# Mutations in a minibinder against a Peronosporaceae peptidyl-prolyl cis-trans isomerase

The target is a peptidyl-prolyl cis-trans isomerase from Peronosporaceae.

Target sequence: MKRSLGNDNPIVFFDVSIGDKAAGRLLIELRADIVPKTAENFRRLCTGETKELRTGRRRHYARCPFHRVVKDQFCQSGDYAVRSRAHRPSLTRSSFIDENFILRHTGAGVLSMANAGPDSNTCQFYLHFAPQPSFDNKHVVFGFLVDAESFAVLDEMNAVATARGDPTQPVKIVRAGQVFPN

Starting minibinder sequence: MKLKMDPEVERIFEQHRPRFEPLLREAFGDLEDVTVDAERVRDIVVIVASKGDRSKSLVFNYDEKTGELTLIFA

All structures and binding outcomes described here are computational predictions, and none has been measured experimentally.

## Round 1: p.Glu64Lys

The predicted consequence of p.Glu64Lys is greatly strengthened binding relative to the starting design. Binder position 64 lies in a loop, and neither glutamate nor lysine makes steady contact with the target, so the contacts do not explain the gain. The charge reversal may act through the binder's own fold or through longer-range electrostatics. The variant becomes the incumbent, the best design so far.

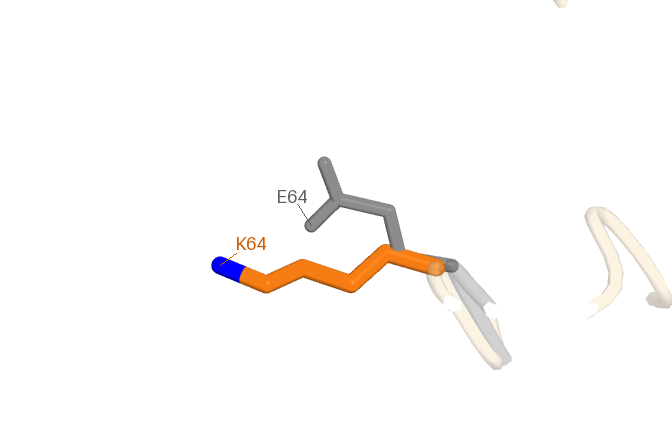
Close-up of p.Glu64Lys, with the old side chain gray and the new one orange; target residues, otherwise blue, are too distant to be drawn. Each close-up shows one of several predicted models, with close polar atoms joined by dashes; the discussion ignores those that don't recur across predictions.

## Round 2: p.Arg54Lys

Versus the incumbent, the p.Arg54Lys variant is predicted to be much the weaker binder. In binder strand 4, Arg54 rests against target Leu5 and hydrogen-bonds to the backbone of target Ser4, despite the nearby positive charge of target Arg3. Lysine keeps only the Leu5 contact. It may retain the cost of a positive charge while giving up the bond that offsets it. The incumbent stands.

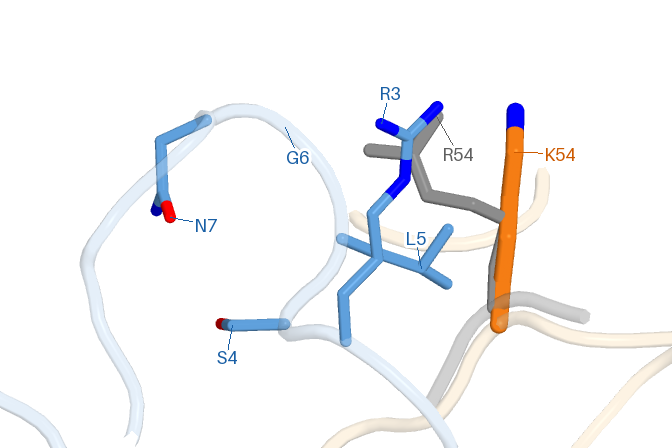
The p.Arg54Lys site beside target residues Arg3 to Asn7.

## Round 3: p.Asp53Ser

Swapping in p.Asp53Ser leaves a far weaker binder in the prediction. The binder's loop residue Asp53 forms a backbone-to-backbone hydrogen bond with target Arg3, whereas serine only grazes target Lys2 and Arg3. Binder Ser55 also loses a hydrogen bond to the Arg3 backbone. Since serine has the same backbone atoms to offer, a shift in the loop or the target's N-terminal segment is a plausible cause. Asp53 is retained.

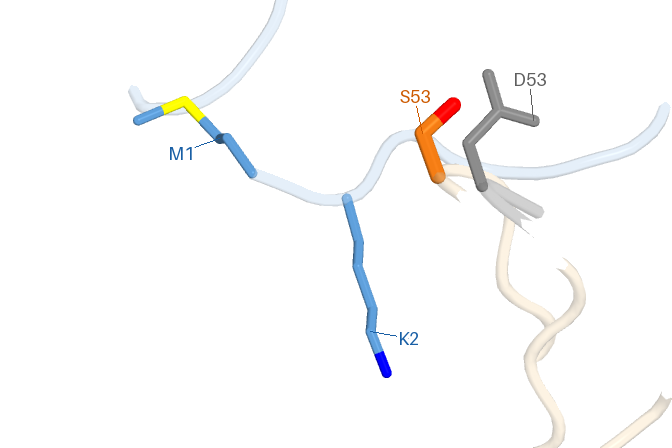
The p.Asp53Ser site with target Met1 and Lys2.

## Round 4: p.Arg54Leu and p.Ser55Thr

Of the incumbent and the variant carrying p.Arg54Leu and p.Ser55Thr, the better predicted binder is the variant. In strand 4, binder Leu54 gives up the hydrogen bond to target Ser4 but lies against target Arg3 and Leu5, with no charge to repel the former. Binder Thr55 reproduces serine's contacts with target Lys2, Arg3 and Leu5, while binder Ser50 and Gly52 lose theirs with Lys2.

Relief of repulsion and threonine's preference for strands could both contribute, and their effects cannot be separated. Both mutations are carried forward.

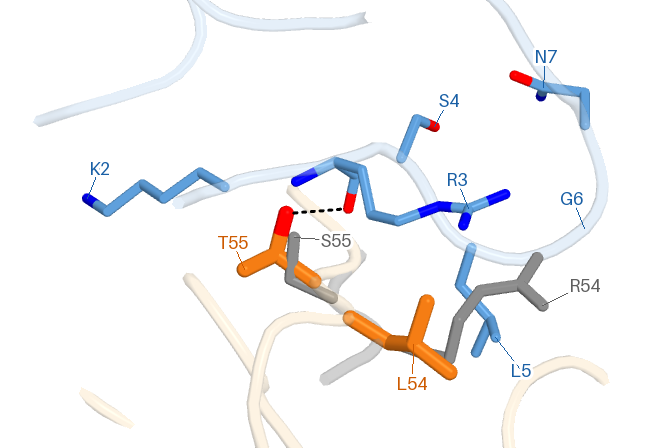
The p.Arg54Leu and p.Ser55Thr sites along target residues Lys2 to Asn7.

## Round 5: p.Arg42Ala and p.Val46Phe

Were the binder to take on p.Arg42Ala and p.Val46Phe, the expected result would be a large loss of binding. In the incumbent, loop residue Arg42 forms a salt bridge with target Asp155, and Val46 in strand 3 sits against target Asp147 and Phe151. The variant cannot be placed reliably on the target. Alanine cannot form the bridge and phenylalanine may be too bulky, but either explanation is conjecture. Neither mutation is kept.

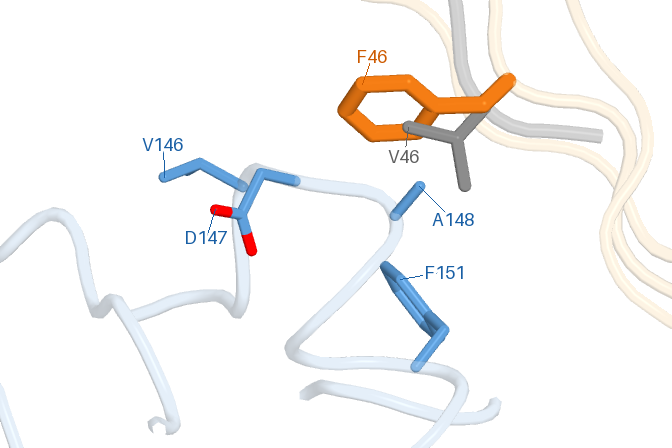
The p.Val46Phe site with target Val146, Asp147, Ala148 and Phe151.

## Round 6: p.Glu39Ala and p.Ile44Val

With p.Glu39Ala and p.Ile44Val, affinity for the target is estimated to be higher than that of the incumbent. Both binder side chains shrink. In strand 2, Ala39 only brushes target Ala148, against which glutamate packs. In strand 3, Val44 keeps isoleucine's contact with target Phe151 but loses that with Ala108.

Elsewhere, binder Asn61 gains a hydrogen bond to the backbone of target Thr106, suggesting that the smaller residues let the binder settle differently. The pair shares the credit and enters the incumbent.

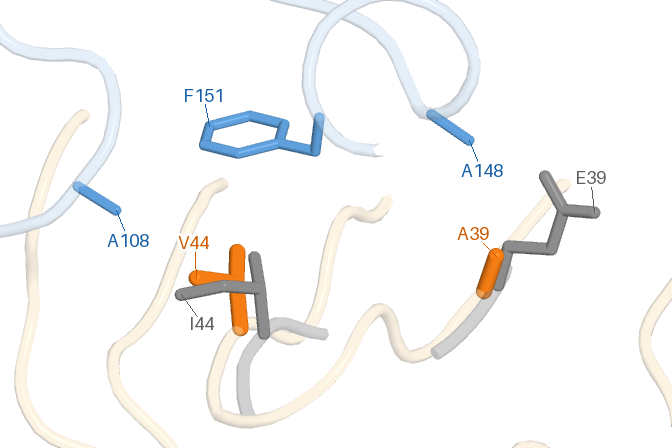
The p.Glu39Ala and p.Ile44Val sites with target Ala108, Ala148 and Phe151.

## Round 7: p.Val59Met and p.Leu71Phe

The computed consequence of p.Val59Met with p.Leu71Phe is severely weakened binding. In binder strand 4, methionine preserves valine's contact with target Phe151 and also reaches target Val146. Position 71, in strand 5, scarcely meets target Thr106 as either residue. No lost contact accounts for the result, although larger side chains might strain the binder's sheet. The incumbent is unchanged.

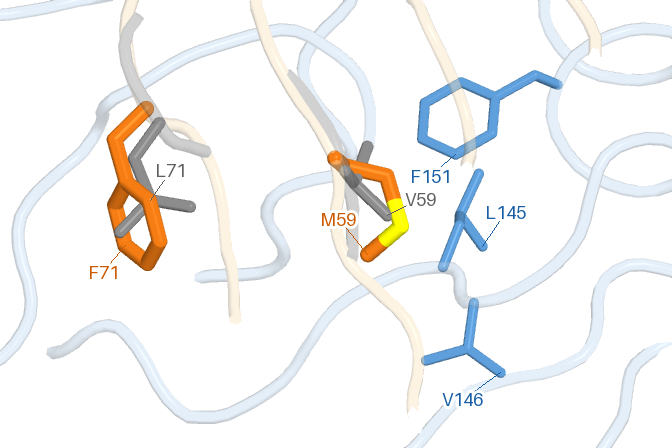
The p.Val59Met and p.Leu71Phe sites with target Leu145, Val146 and Phe151.

## Round 8: p.Arg42Ser and p.Leu54Asn

Against the incumbent, the variant with p.Arg42Ser and p.Leu54Asn is predicted to bind about equally well. Binder Ser42 loses the salt bridge and hardly reaches target Asp155. Binder Asn54 leans on target Leu5, whereas leucine in this incumbent leans on target Arg3. Binder Asp53 gains packing and a hydrogen bond with target Met1, while binder Phe73 leaves target Arg31. The bridge thus appears dispensable, though the gains may mask its loss. The variant is not adopted.

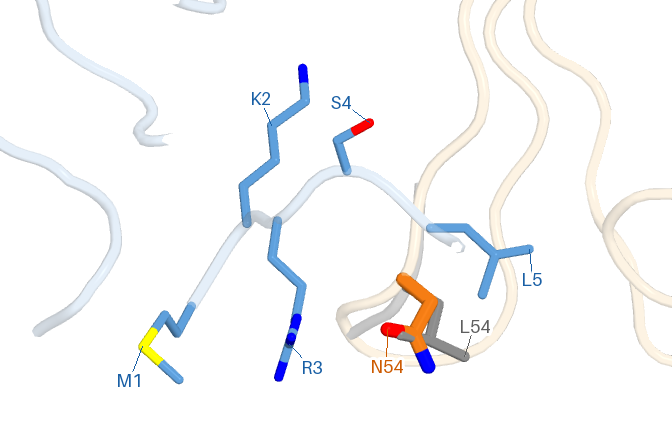
The p.Leu54Asn site beside target residues Met1 to Leu5.

## Round 9: p.Ala39Pro and p.Phe73Met

With p.Ala39Pro and p.Phe73Met swapped in, modelled binding ends up far weaker. The incumbent's Ala39 lies at the margin of target Ala148, and its Phe73, in strand 5, contacts target Arg31 and Phe144. No dependable arrangement emerges for the variant complex. Proline could disrupt strand 2 by removing a backbone hydrogen-bond donor, and methionine lacks the flat ring that may suit Phe144. Both are discarded.

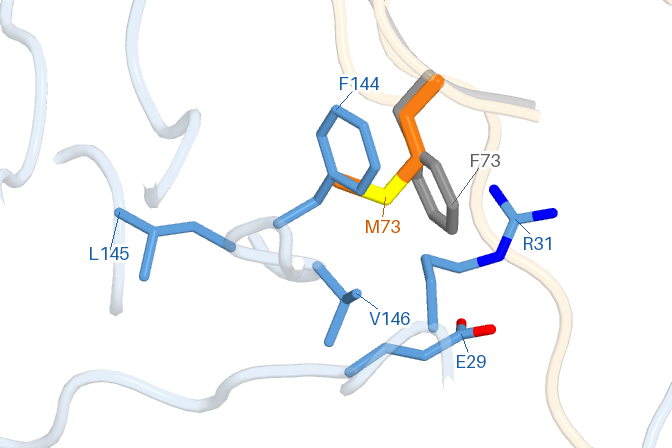
The p.Phe73Met site, with the variant overlaid on the incumbent's pose, near target Glu29, Arg31 and Phe144.

## Round 10: p.Val41Ile and p.Val59Leu

Between the incumbent and the variant with p.Val41Ile and p.Val59Leu, the better predicted binder is the incumbent. Both binder valines touch target Phe151, as do their replacements. Ile41, in strand 2, additionally reaches target Ala148 and Asp155, and binder Ile72 gains contact with target Phe144. More contact need not mean a better fit. Together with round 7, this hints at limited room around Phe151, although neither round isolates position 59. The valines stay.

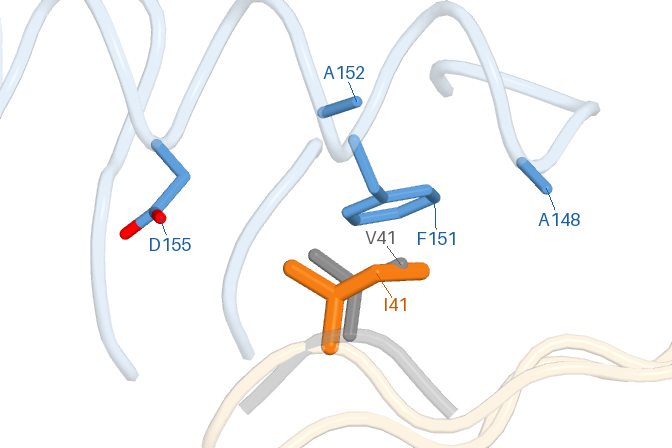
The p.Val41Ile site with target Ala148, Phe151, Ala152 and Asp155.

## Round 11: p.Asp53Thr

Were the binder to acquire p.Asp53Thr, essentially no change in binding would be expected. In the present incumbent, Asp53 only skims target Met1. Threonine packs against that residue and restores the backbone hydrogen bond with target Arg3, without evident benefit. The contrast with serine in round 3 may reflect threonine's branched side chain or the intervening mutations. Asp53 remains.

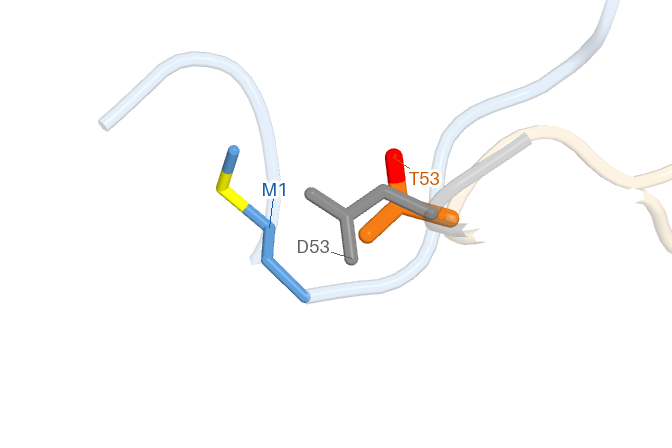
The p.Asp53Thr site next to target Met1.

## Round 12: p.Leu54Ile and p.Ile72Glu

The affinity of the variant with p.Leu54Ile and p.Ile72Glu is estimated to be far below the incumbent's. Before mutation, binder Leu54 contacts target Arg3, while Ile72 in strand 5 covers target Thr106 and Gly107 and hydrogen-bonds to Thr106 through its own backbone. The variant's placement is too uncertain to assign contacts. Partly burying a carboxylate at position 72 could be costly, but an effect of Ile54 cannot be excluded. Neither is retained.

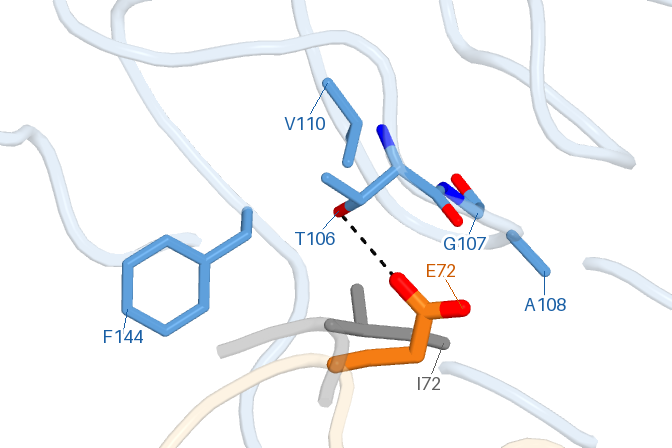
The p.Ile72Glu site with target Thr106, Gly107, Ala108, Val110 and Phe144.

## Round 13: p.Ala27His and p.Asn61Leu

Combining p.Ala27His with p.Asn61Leu has the predicted consequence of greatly weakened binding. In binder helix 1, histidine makes fuller contact with target Leu5 than alanine does. In strand 4, leucine cannot reproduce Asn61's hydrogen bond to the backbone of target Thr106 and makes no lasting target contact. The missing bond is a plausible cause, though histidine may also contribute. The incumbent stands.

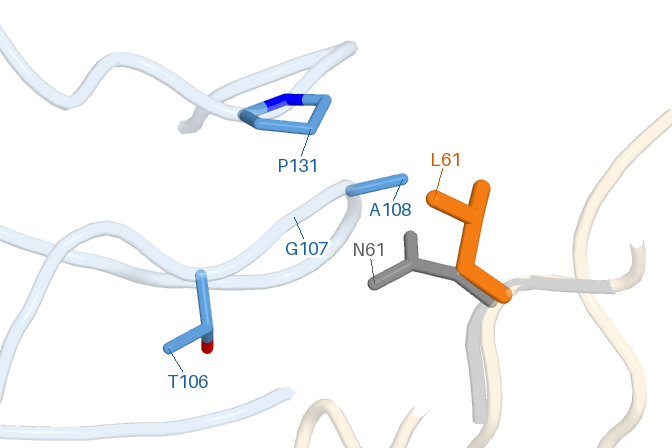
The p.Asn61Leu site with target Thr106, Gly107, Ala108 and Pro131.

## Round 14: p.Val41Thr and p.Phe73Arg

Versus the incumbent, the variant with p.Val41Thr and p.Phe73Arg is expected to bind far more weakly. It has no trustworthy pose from which to read new contacts. Threonine introduces a hydroxyl where binder Val41 meets target Phe151, and arginine introduces positive charge where binder Phe73 meets target Arg31 and Phe144. Either could spoil nonpolar packing, and both are dropped.

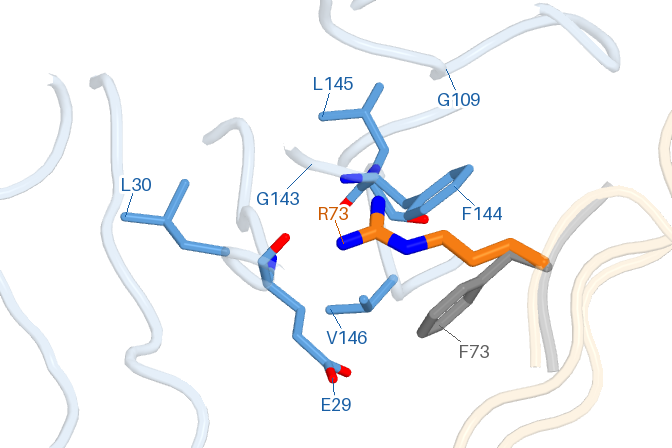
The p.Phe73Arg site, with the variant overlaid on the incumbent's pose, near target Glu29, Phe144 and Val146.

## Round 15: p.Ala27Val and p.Arg42Gln

Swapping in p.Ala27Val and p.Arg42Gln gives predicted binding much like the incumbent's. Binder Val27 turns a glancing contact with target Leu5 into packing. Binder Gln42 stays against target Asp155, replacing the salt bridge with a neutral hydrogen bond. As in round 8, position 42 seems not to require a charge. With no advantage, the pair is not carried forward.

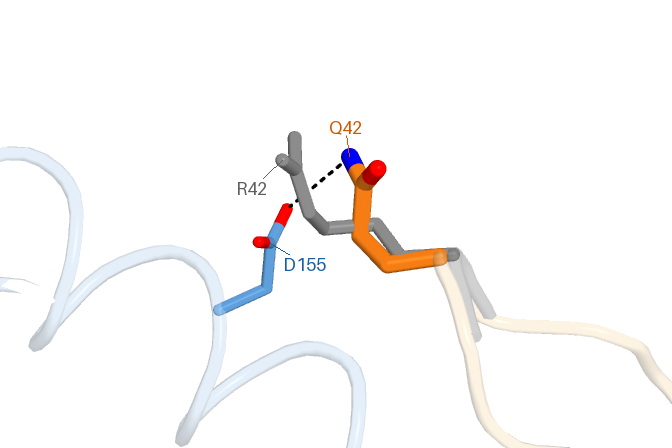
The p.Arg42Gln site with target Asp155.

## Round 16: p.Ala27His and p.Phe73Arg

Of the incumbent and the variant with p.Ala27His and p.Phe73Arg, the incumbent is by far the better modelled binder. Binder His27 only brushes target Leu5 and Gly6. Binder Arg73 keeps the contact with target Phe144 and trades that with Arg31 for a salt bridge to target Glu29, while binder Leu54 loses contact with target Arg3. The new bridge evidently does not offset the costs. Both mutations recur in unfavorable pairs, but neither is tested alone, and neither is kept.

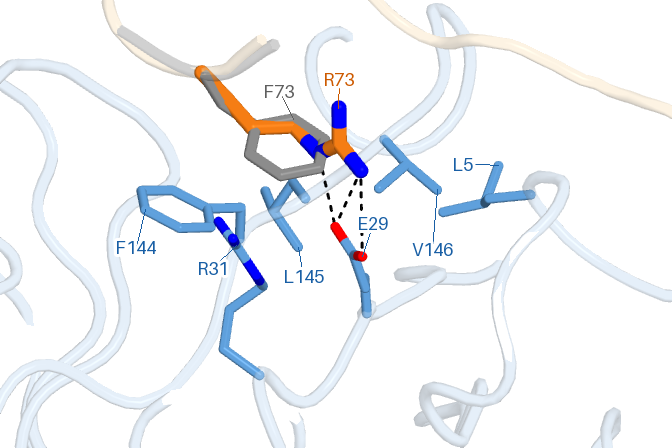
The p.Phe73Arg site with target Leu5, Glu29, Arg31 and Phe144.

## Round 17: p.Ala27Asp and p.Ile72Arg

Were the binder to take on p.Ala27Asp and p.Ile72Arg, the computed result would be a large loss of binding. Binder Asp27 presses a charged side chain against nonpolar target Leu5. Binder Arg72 spans target Thr106 to Ala108 and bonds to the backbones of Gly107 and Ala108, but lacks isoleucine's backbone bond to Thr106.

Elsewhere, binder Val41 and Val46 gain contacts with target Asp155 and Ala148 respectively, binder Arg42 gains a salt bridge with target Asp72, and binder Phe73 loses target Arg31. The cost of stripping water from the new charges may outweigh these additions. The incumbent is retained.

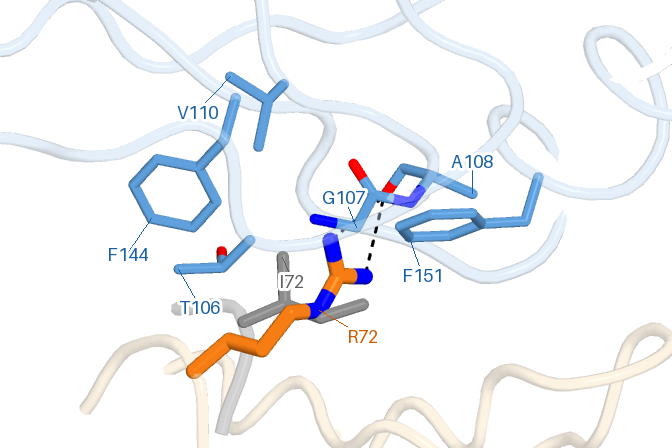
The p.Ile72Arg site with target Thr106, Gly107, Ala108, Phe144 and Phe151.

## The resulting design

The best design overall is that of round 6, which carries p.Glu39Ala, p.Ile44Val, p.Arg54Leu, p.Ser55Thr and p.Glu64Lys. It is predicted to bind far better than the starting design, and its interface is modelled with confidence.

Final sequence: MKLKMDPEVERIFEQHRPRFEPLLREAFGDLEDVTVDAARVRDVVVIVASKGDLTKSLVFNYDKKTGELTLIFA

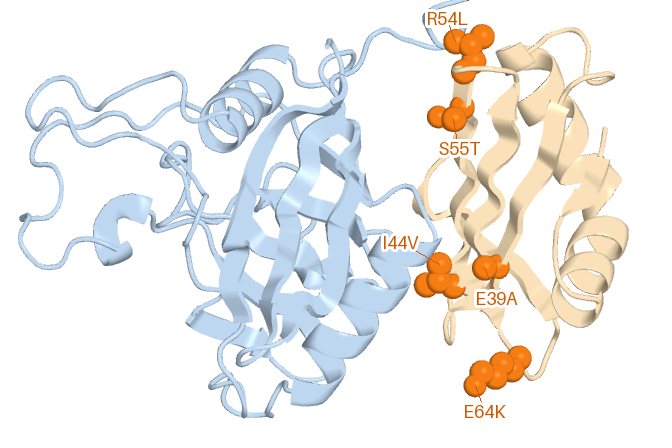
The final complex, with the target pale blue, the binder pale orange and the side chains that differ from the start shown as orange spheres.

## What the predictions favor

The predictions favor compact nonpolar side chains around target Phe151, supplied by binder valines 41, 44, 46 and 59. Alongside these, binder Ile72 covers target Thr106 and Gly107, and the ring of binder Phe73 meets target Arg31 and Phe144. Small polar side chains anchor the sheet to the target backbone, with binder Ser57 bonding to Val146 and binder Asn61 to Thr106, although Ser57 is never varied.

The periphery appears more tolerant. Near target Arg3, the favored designs have an uncharged residue at binder position 54, together with Thr55. Position 53 accommodates aspartate or threonine, and position 42, facing target Asp155, accommodates arginine, glutamine or serine. Ala39 accompanies a predicted gain, and Lys64 produces a large one without any steady target contact.

The predictions argue directly against Lys54 and Ser53 in the binder where they are tried. On evidence from paired mutations only, they also disfavor added bulk or polarity in the valine cluster, charge at position 72, loss of the Phe73 ring or the Asn61 amide, proline at 39, and histidine or aspartate at 27. Overall, they favor a close, mostly nonpolar fit over larger or charged side chains that merely add contacts.